# Minibinder design review: a Gallibacterium exonuclease domain-containing protein

The target was an exonuclease domain-containing protein from Gallibacterium.

Target sequence: MIWHFWADPLSKLEAQRLKSLHSDIIPKQALPLFQHPLPHKKSRITDLTFVALDFETSGLNFAEDKILSIGSVEIKQQAVLLSTAQHYYISDNDEIIKPETAIINHIRPEILTLGLSEKNCLQQLIPYLAGKIIISHCATIEKNFLKRALNLSSRQPLPLLFLDTMLLTKSMSEYWGKRETFCDLQLTEIRKQKGLPAYLAHNAVADAIATAELFLVLISDIFLDKTVTLEQLLKQQEIFY

Starting binder: MSEEVEELLRKILKNVKEIKENEPGLTISGDGWEKYKRVAKKFIDNINEIKELHEKLSPEDKKEVLRRMKEITDRFNQ

A model of the two together, with the target as the first chain:
């Protein structure tokens, strides 16, 4: 009776990744995402690496607007690792950068990346994200800008697993069935409700750190002291029907 | 080279050093939370100041910053 079986969005994305890898032309910059298998759904979240990711953009028109900066920070073993924080300030400088030095040993710049073009920033960022789980607030924004920037068609998958702190927040609301105003909740308002500090500096790494902190609070509030698998976390953010 | 380049690089390296010296495996709860908040806030505030300093640089000085950052990253990865 497969129709009472929960459809596994991770398994679906993995199948799409493999199909596209074998049947499509994959842009060179996107290739690391297609070559890396996605995490297993039974993995405990304490055994996984998460990357909180935020883009600052010139607007929300994915076809015409640009990524202005990129911020990221890792979560491992339910701790925000500030020493992994990265901030890419994107400029129109097209000077060629040798990415081999930054990638070969899985080494992350712990210092700001300044003055790179979008293309050169992605050459460093994309291999770093491959096989990790991305955390974003309103992940549709990051997904769509990444697909455009990587030259993926609307029919090609973006083989990155996302967790969305906006969706996780809505899954906890006492009013979640009918709370359409929560669809527009800003990160700062949710953080205030959770007792998290305000960061007055508005930049991509600040928002990535803020998202990572919110994610940890949400996991604790949703699951308390229970051991959590990736599958359970994915089901939680899909609780909106 | 430019005093502005040296100032910017010094600020960047100080920011990284402070995080590494003060990162005790920070969690949201527990005894380290107040220290985490101070370190995180300082790091975030410093990023905006570094961006502002960088934006004021000449194009030649911006190239020099990029070159120096790559050298520092390469030495760190040895």
């Amino acid at each position: 009776m497969i129709w009472h079986f929960w459809a596994d969005p991770l398994s679906k994305l993995e199948a799409q990744r493999l199909k596209s890898l074998h049947s499509d032309i994959i842009p060179k910059q996107a290739l690391p995402l297609f070559q890396h298998p996605l995490p297993h759904k039974k993995s405990r979240i304490t055994d996984l690496t998460f990357v909180a990711l935020d883009f600052e953009t010139s607007g929300l028109n994915f076809a015409e607007d640009k990524i202005l900066s990129i911020g990221s920070v890792e979560i491992k073993q339910q701790a925000v690792l500030l020493s992994t924080a990265q901030h890419y300030y994107i400029s129109d400088n097209d000077e060629i950068i040798k990415p081999e030095t930054a990638i070969i040993n899985h080494i992350r710049p712990e210092i700001l990346t300044l003055g790179l073009s979008e293309k050169n920033c992605l050459q460093q960022l994309i291999p770093y994200l491959a096989g990790k789980i991305i955390i974003s607030h309103c992940a549709t924004i990051e997904k769509n800008f990444l697909k455009r920037a990587l030259n993926l068609s609307s029919r090609q998958p973006l083989p990155l697993l996302f967790l969305d702190t906006m969706l996780l927040t809505k899954s906890m609301s006492e009013y979640w069935g009918k709370r359409e105003t929560f669809c527009d909740l800003q990160l700062t308002e949710i953080r205030k409700q959770k007792g998290l500090p305000a960061y007055l500096a508005h930049n991509a790494v600040a928002d990535a750190i803020a998202t990572a902190e919110l994610f940890l609070v949400l996991i604790s509030d949703i699951f308390l002291d229970k051991t959590v698998t990736l599958e359970q976390l994915l089901k939680q953010q899909e609780i909106f029907y | 080279m430019s005093e502005e380049v040296e100032e910017l690089l010094r600020k960047i390296l100080k920011n990284v050093k402070e995080i590494k010296e003060n990162e005790p495996g920070l969690t949201i709860s527990g005894d380290g939370w107040e220290k985490y908040k101070r370190v995180a806030k300082k790091f975030i505030d410093n990023i905006n100041e570094i961006k502002e300093l960088h934006e004021k640089l000449s194009p030649e000085d911006k190239k020099e910053v990029l070159r120096r950052m790559k050298e520092i990253t390469d030495r760190f990865n040895q």

All structures and binding outcomes here were predicted by computation, not measured.

## The loop after helix 1 and the neighbouring helices

Round 1 made the replacement S29→I in the binder's loop, where serine had no consistent contact with the target. Predicted binding was stronger, and this variant became the baseline. The binder shifted, I29 settled against target V217 and S220, and binder K51 gained a hydrogen bond to the backbone of target H202. The larger, nonpolar side chain probably covered a patch of target helix that serine had left exposed.

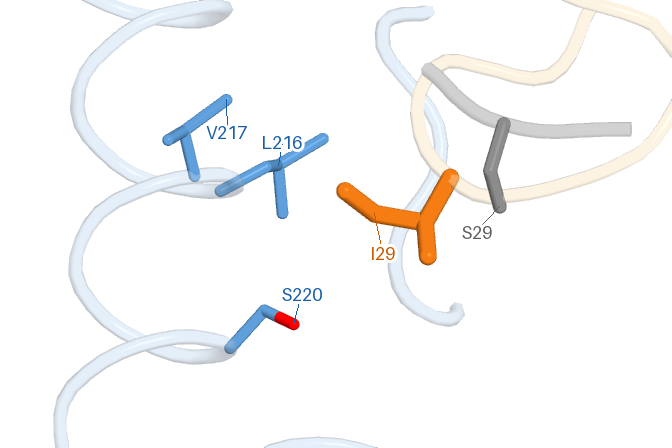
S29→I, with the old side chain in gray, the new one in orange, and target L216, V217 and S220 in blue. These views use one predicted model apiece and draw its polar contacts as dashes; the description keeps to bonds found in a majority of the models.

Round 2 tried I44→D in helix 2, where isoleucine lay against target Y199, A206 and I209. The replacement was predicted to be severely damaging. No reliable bound arrangement emerged, plausibly because burying a carboxylate on this largely nonpolar surface is costly.

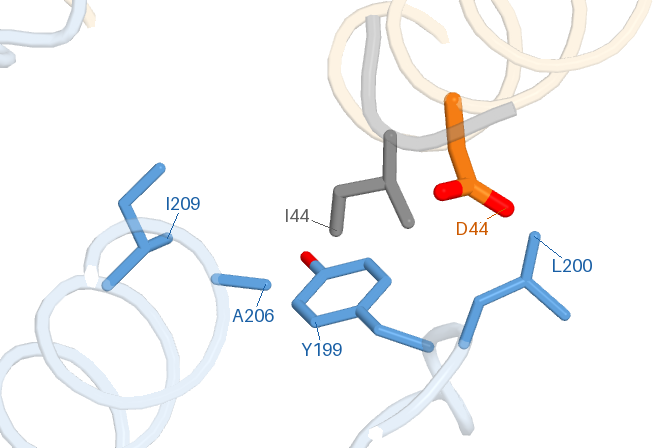
I44→D beside target Y199, L200, A206 and I209.

In round 3, I19→F changed a helix 1 residue that rested on target L82 and S83. It came out behind in the prediction. Phenylalanine reached the same residues, but the binder moved, and its E23 lost contact with target L81 and a hydrogen bond to the backbone of target S83. The ring may have been too bulky to leave E23 well seated.

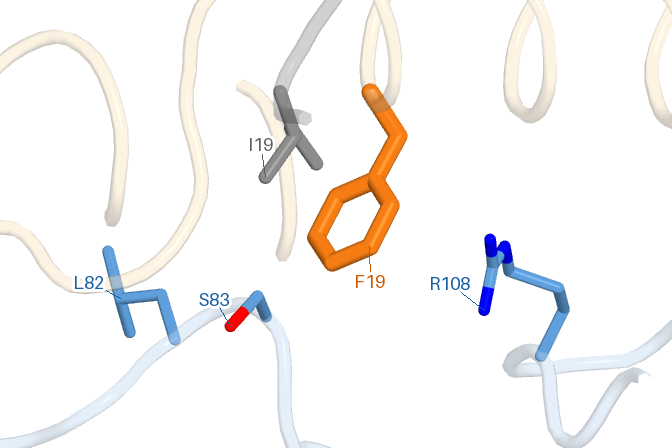
I19→F near target L82, S83 and R108, with the old binder laid onto the new pose.

Round 4 made I44→V, shortening the side chain that met target Y199, A206 and I209. This was predicted to be tolerated, with no clear gain, so I44 stayed. Valine kept target Y199 and A206 but lost I209. Set beside the aspartate result, this suggested that nonpolar character mattered more than exact length.

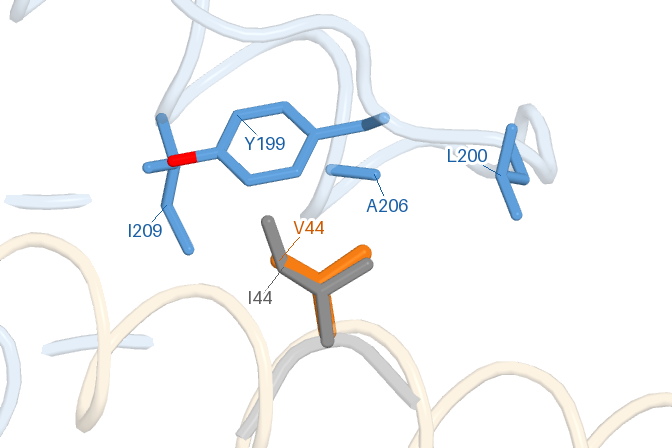
I44→V facing target Y199, L200, A206 and I209.

## Helix 2 opposite target L82 and E213

Round 5 tested Y36→F. The tyrosine contacted target V80, L82 and E213, and hydrogen-bonded to that glutamate. Predicted binding was weaker. Phenylalanine kept those neighbours and added target I209, but the bond to E213 was gone. In the shifted complex, hydrogen bonds from binder E23 to target S83 and from binder K51 to target H202 also disappeared. The hydroxyl probably helped hold the binder in register.

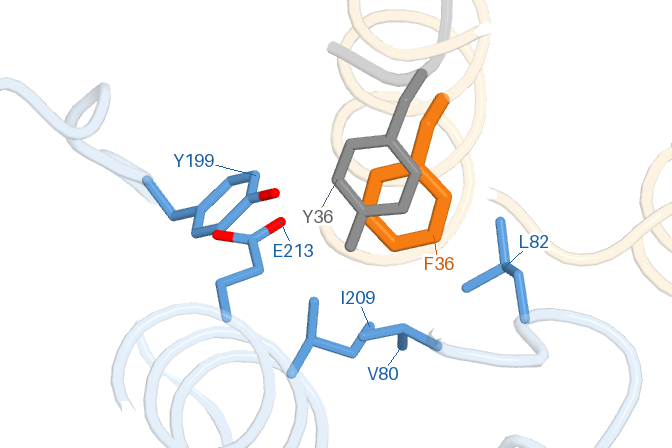
Y36→F among target V80, L82, I209 and E213.

Round 6 introduced A40→Y one turn further along, where alanine touched target L82. The variant fell far behind the baseline in the prediction. It could not be placed on the target with confidence, most likely because the space around the alanine methyl group could not hold a ring.

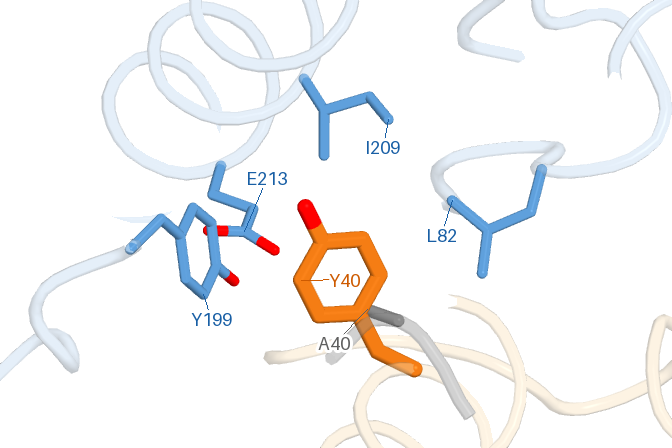
A40→Y with target L82, Y199, I209 and E213.

Round 7 combined Y36→F + I47→M. Binder Y36 lay against target V80 and L82 and bonded to E213, while binder I47 met target L112 and V205. The pair was predicted to diminish binding sharply, and it left no dependable structure to inspect. Methionine may have compounded the loss of the hydroxyl, but it was never tested alone.

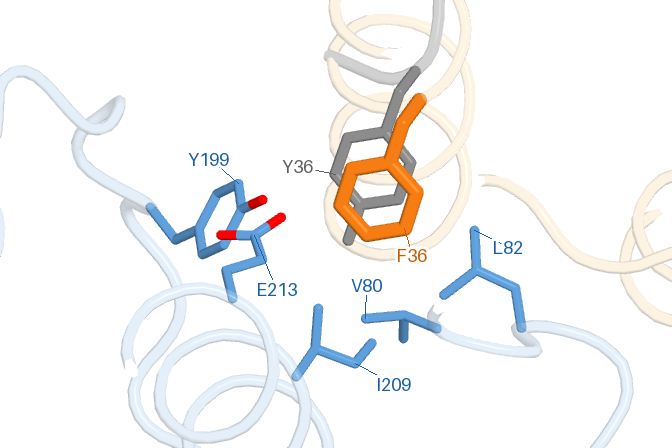
Y36→F from the paired replacement, near target V80, L82, I209 and E213.

## Around the rim and core of the interface

Round 8 placed N77→R near the end of helix 3, where asparagine had no regular partner on the target. Predicted binding was essentially unchanged, and the baseline stood. Arginine reached target R108, but an encounter between like charges probably offered little net benefit.

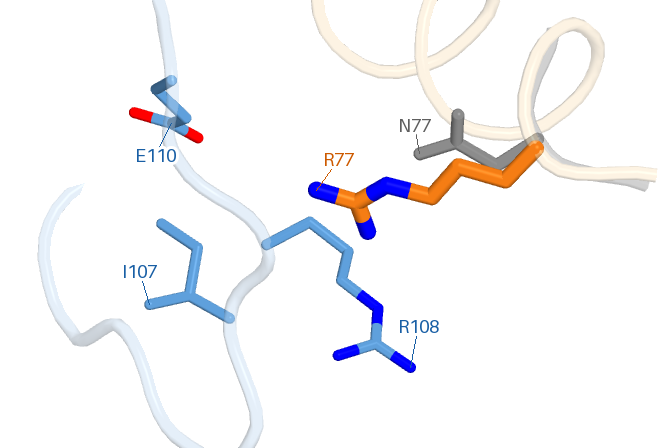
N77→R near target I107, R108 and E110.

Round 9 tried N48→V in helix 2, where asparagine only grazed target H202 and N203. The variant came out level in the prediction and was not kept. Valine met target A201 and binder T73 met target I104, while binder A40, I47 and K51 lost their respective links to target L82, L112 and H202. These gains and losses may have cancelled out.

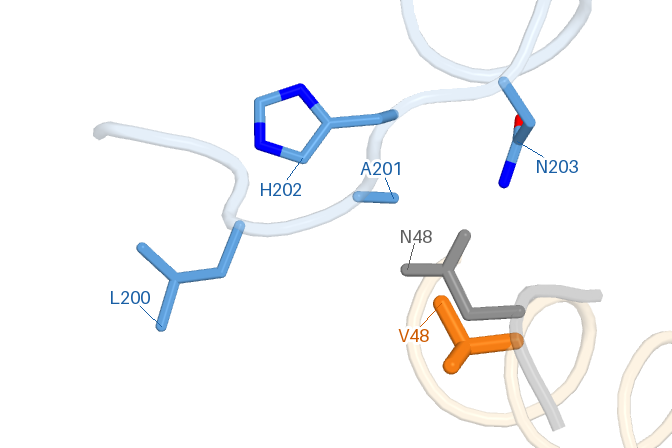
N48→V alongside target L200, A201, H202 and N203.

In round 10, A40→F enlarged the alanine next to target L82. Predicted binding was much weaker. As with tyrosine, no trustworthy complex resulted, which pointed to bulk, and not the tyrosine hydroxyl, as the likely problem.

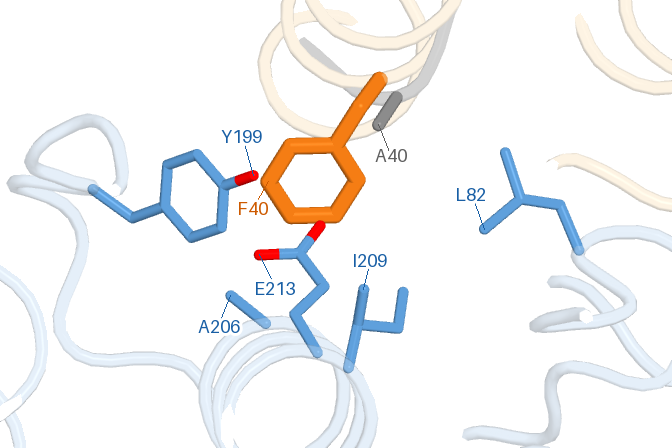
A40→F amid target L82, Y199, A206, I209 and E213.

Round 11 made L26→F in the loop, where leucine brushed target A79. The replacement was predicted to be tolerated but brought no advantage, so leucine remained. Phenylalanine merely skimmed target A79 and V80, apparently too peripheral for its extra surface to count.

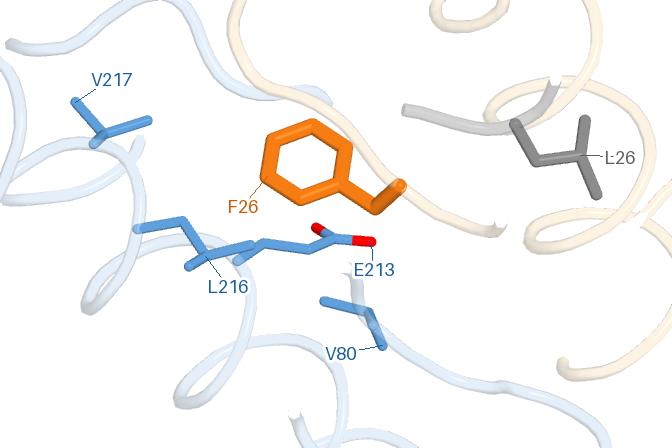
L26→F with target V80, E213, L216 and V217, the old binder overlaid on the new pose.

Round 12 tested I12→A in helix 1, at a residue with only marginal contact to target L112. It was predicted to be very damaging, and the binder's placement became uncertain. So faint a contact did not explain the result. Isoleucine may instead have supported the binder's own helical bundle, where alanine would leave a cavity.

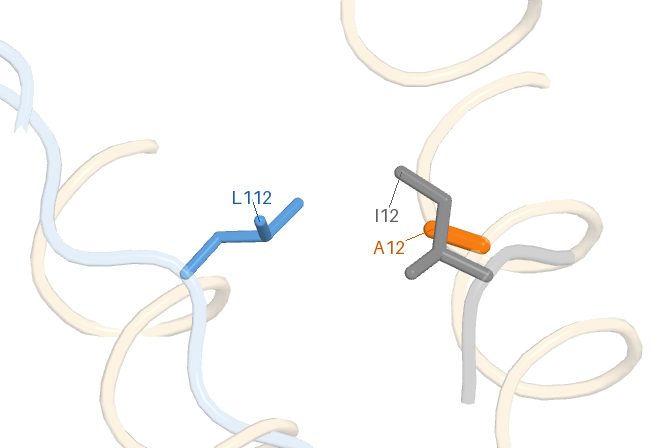
I12→A near target L112, with the variant laid onto the earlier design's pose.

Round 13 tried I44→K at the isoleucine covering target Y199, A206 and I209. In predicted binding it scored far below the baseline, with no credible docked structure. Both charges had now fared badly where valine was accepted, consistent with a site that needs a hydrophobic side chain.

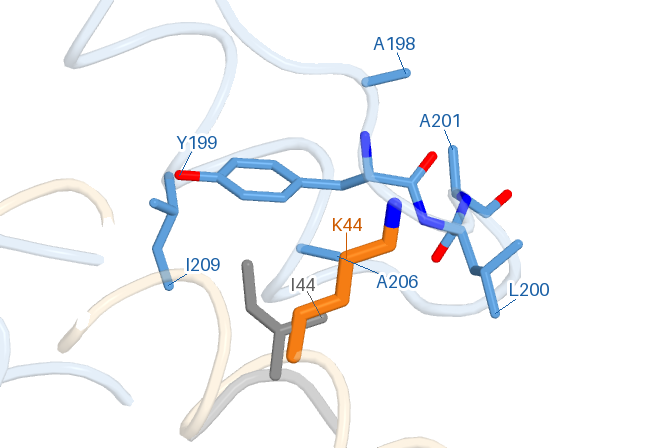
I44→K by target Y199, A206 and I209, with the variant overlaid on the earlier design's pose.

## The surface around target L112

Round 14 made K51→L in helix 2. Lysine touched target N203 and hydrogen-bonded to the backbone of target H202. The replacement was predicted to be advantageous and joined S29→I in the baseline. Leucine retained target N203 and also nestled against H87, Y89 and L112. Nearby contacts rearranged: binder I47 traded target L112 for I111, and binder F43 took over target L82 from binder A40. Covering the rings and leucine of this patch probably outweighed the lost hydrogen bond.

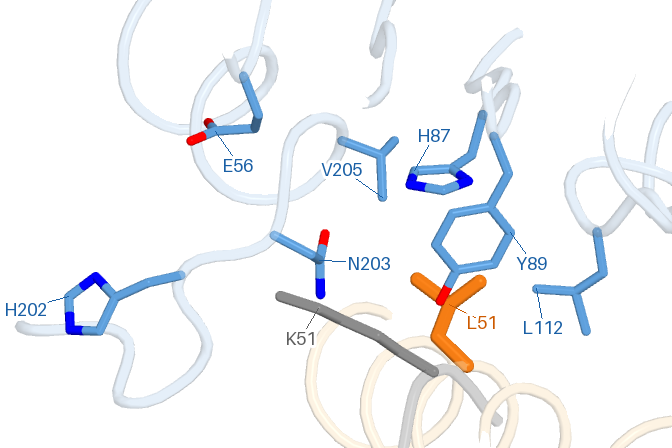
K51→L among target H87, Y89, L112, H202 and N203.

Round 15 paired L9→W + I50→V. In helix 1, L9 scarcely reached target P109, while in helix 2, I50 leaned on target L112. The pair came out ahead in the prediction, and both replacements entered the baseline. Tryptophan spread across target I107, P109 and L112, whereas valine kept only a light touch on L112. The binder repositioned, bringing its H54 against target Y89 and into a hydrogen bond with the backbone of target L112. The broad indole may have suited this nonpolar surface, with valine making room, but neither replacement was assessed separately.

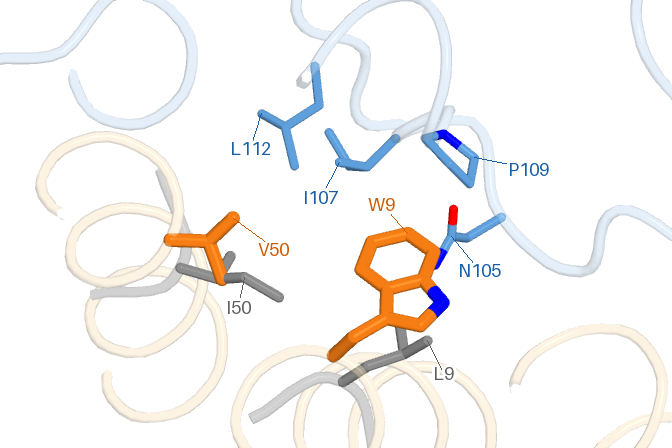
L9→W + I50→V near target N105, I107, P109 and L112.

## Helices 1 and 2 around target L82

Round 16 tried I19→Y at the isoleucine resting on target L82 and S83. Predicted binding was far weaker. Tyrosine kept both contacts, hydrogen-bonded to their backbone and reached target I107. However, the binder shifted, its W9 left target I107 and P109, and its K20 left target S83. As with phenylalanine, an aromatic ring here seemed to displace other useful contacts.

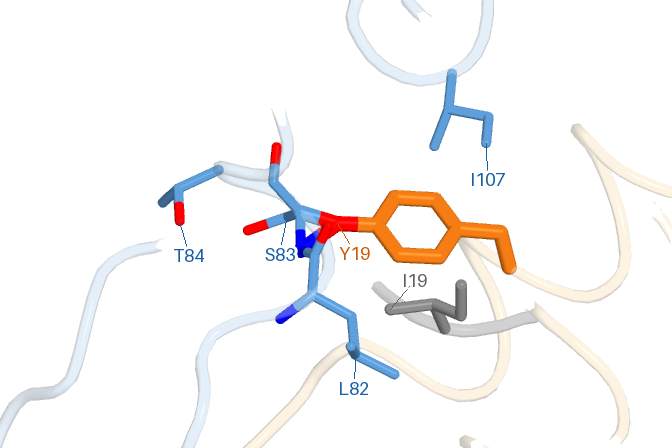
I19→Y beside target L82, S83, T84 and I107.

Round 17 made A40→M, where alanine now sat just within reach of target L82, Y199 and E213. This was predicted to diminish binding greatly. Methionine lodged against target L82 and I209, but the binder moved, again separating its W9 from target I107 and P109 and its K20 from target S83. Even a flexible side chain appeared too large for this position.

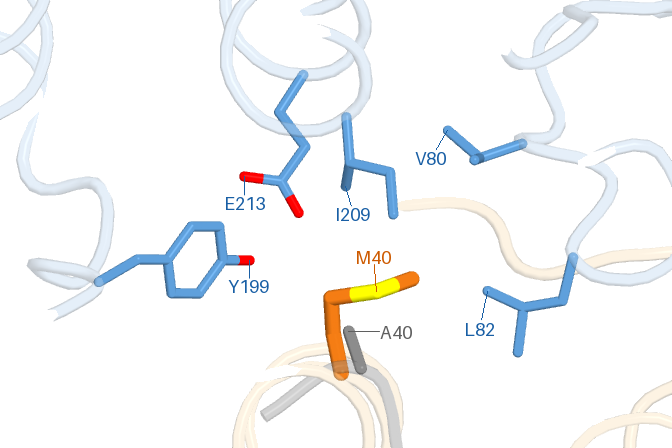
A40→M among target V80, L82, Y199, I209 and E213.

## The whole interface

The best design came from round 15 and carried L9→W + S29→I + I50→V + K51→L. Its predicted binding was far stronger than that of the starting binder, and its interface was modelled with confidence.

Final binder: MSEEVEELWRKILKNVKEIKENEPGLTIIGDGWEKYKRVAKKFIDNINEVLELHEKLSPEDKKEVLRRMKEITDRFNQ

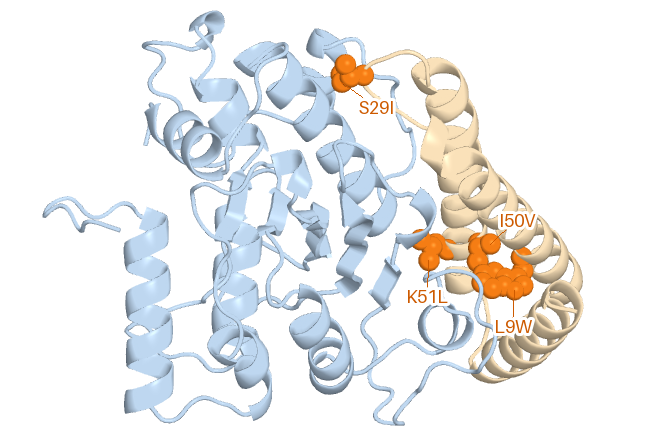
The final complex, with the target in pale blue, the binder in pale orange, and side chains that differ from the start as orange spheres.

The predictions favored hydrophobic coverage at both ends of the site: isoleucine at binder position 29 against target V217 and S220, and leucine at binder position 51 against target H87, L112 and N203. They also favored binder W9 over target I107, P109 and L112, although only its combination with V50 was tested.

Between those ends, they preferred an aliphatic residue, isoleucine or valine, at binder position 44 facing target Y199. Binder position 36 did best as a tyrosine able to hydrogen-bond to target E213, position 19 as isoleucine on target L82 and S83, and position 40 as a small alanine. In the final model, binder E23 also hydrogen-bonded to target L82 and S83, and binder H54 to target L112 and T113. Binder W33 covered target L196 and P197, and binder F43 covered target A85 and I209. None of these four binder residues was varied.

On the binder, the predictions disfavored charge at 44, bulk at 40, aromatic rings at 19, loss of the hydroxyl at 36 and truncation of I12 to alanine. They were indifferent to the replacements tried at 26, 48 and 77.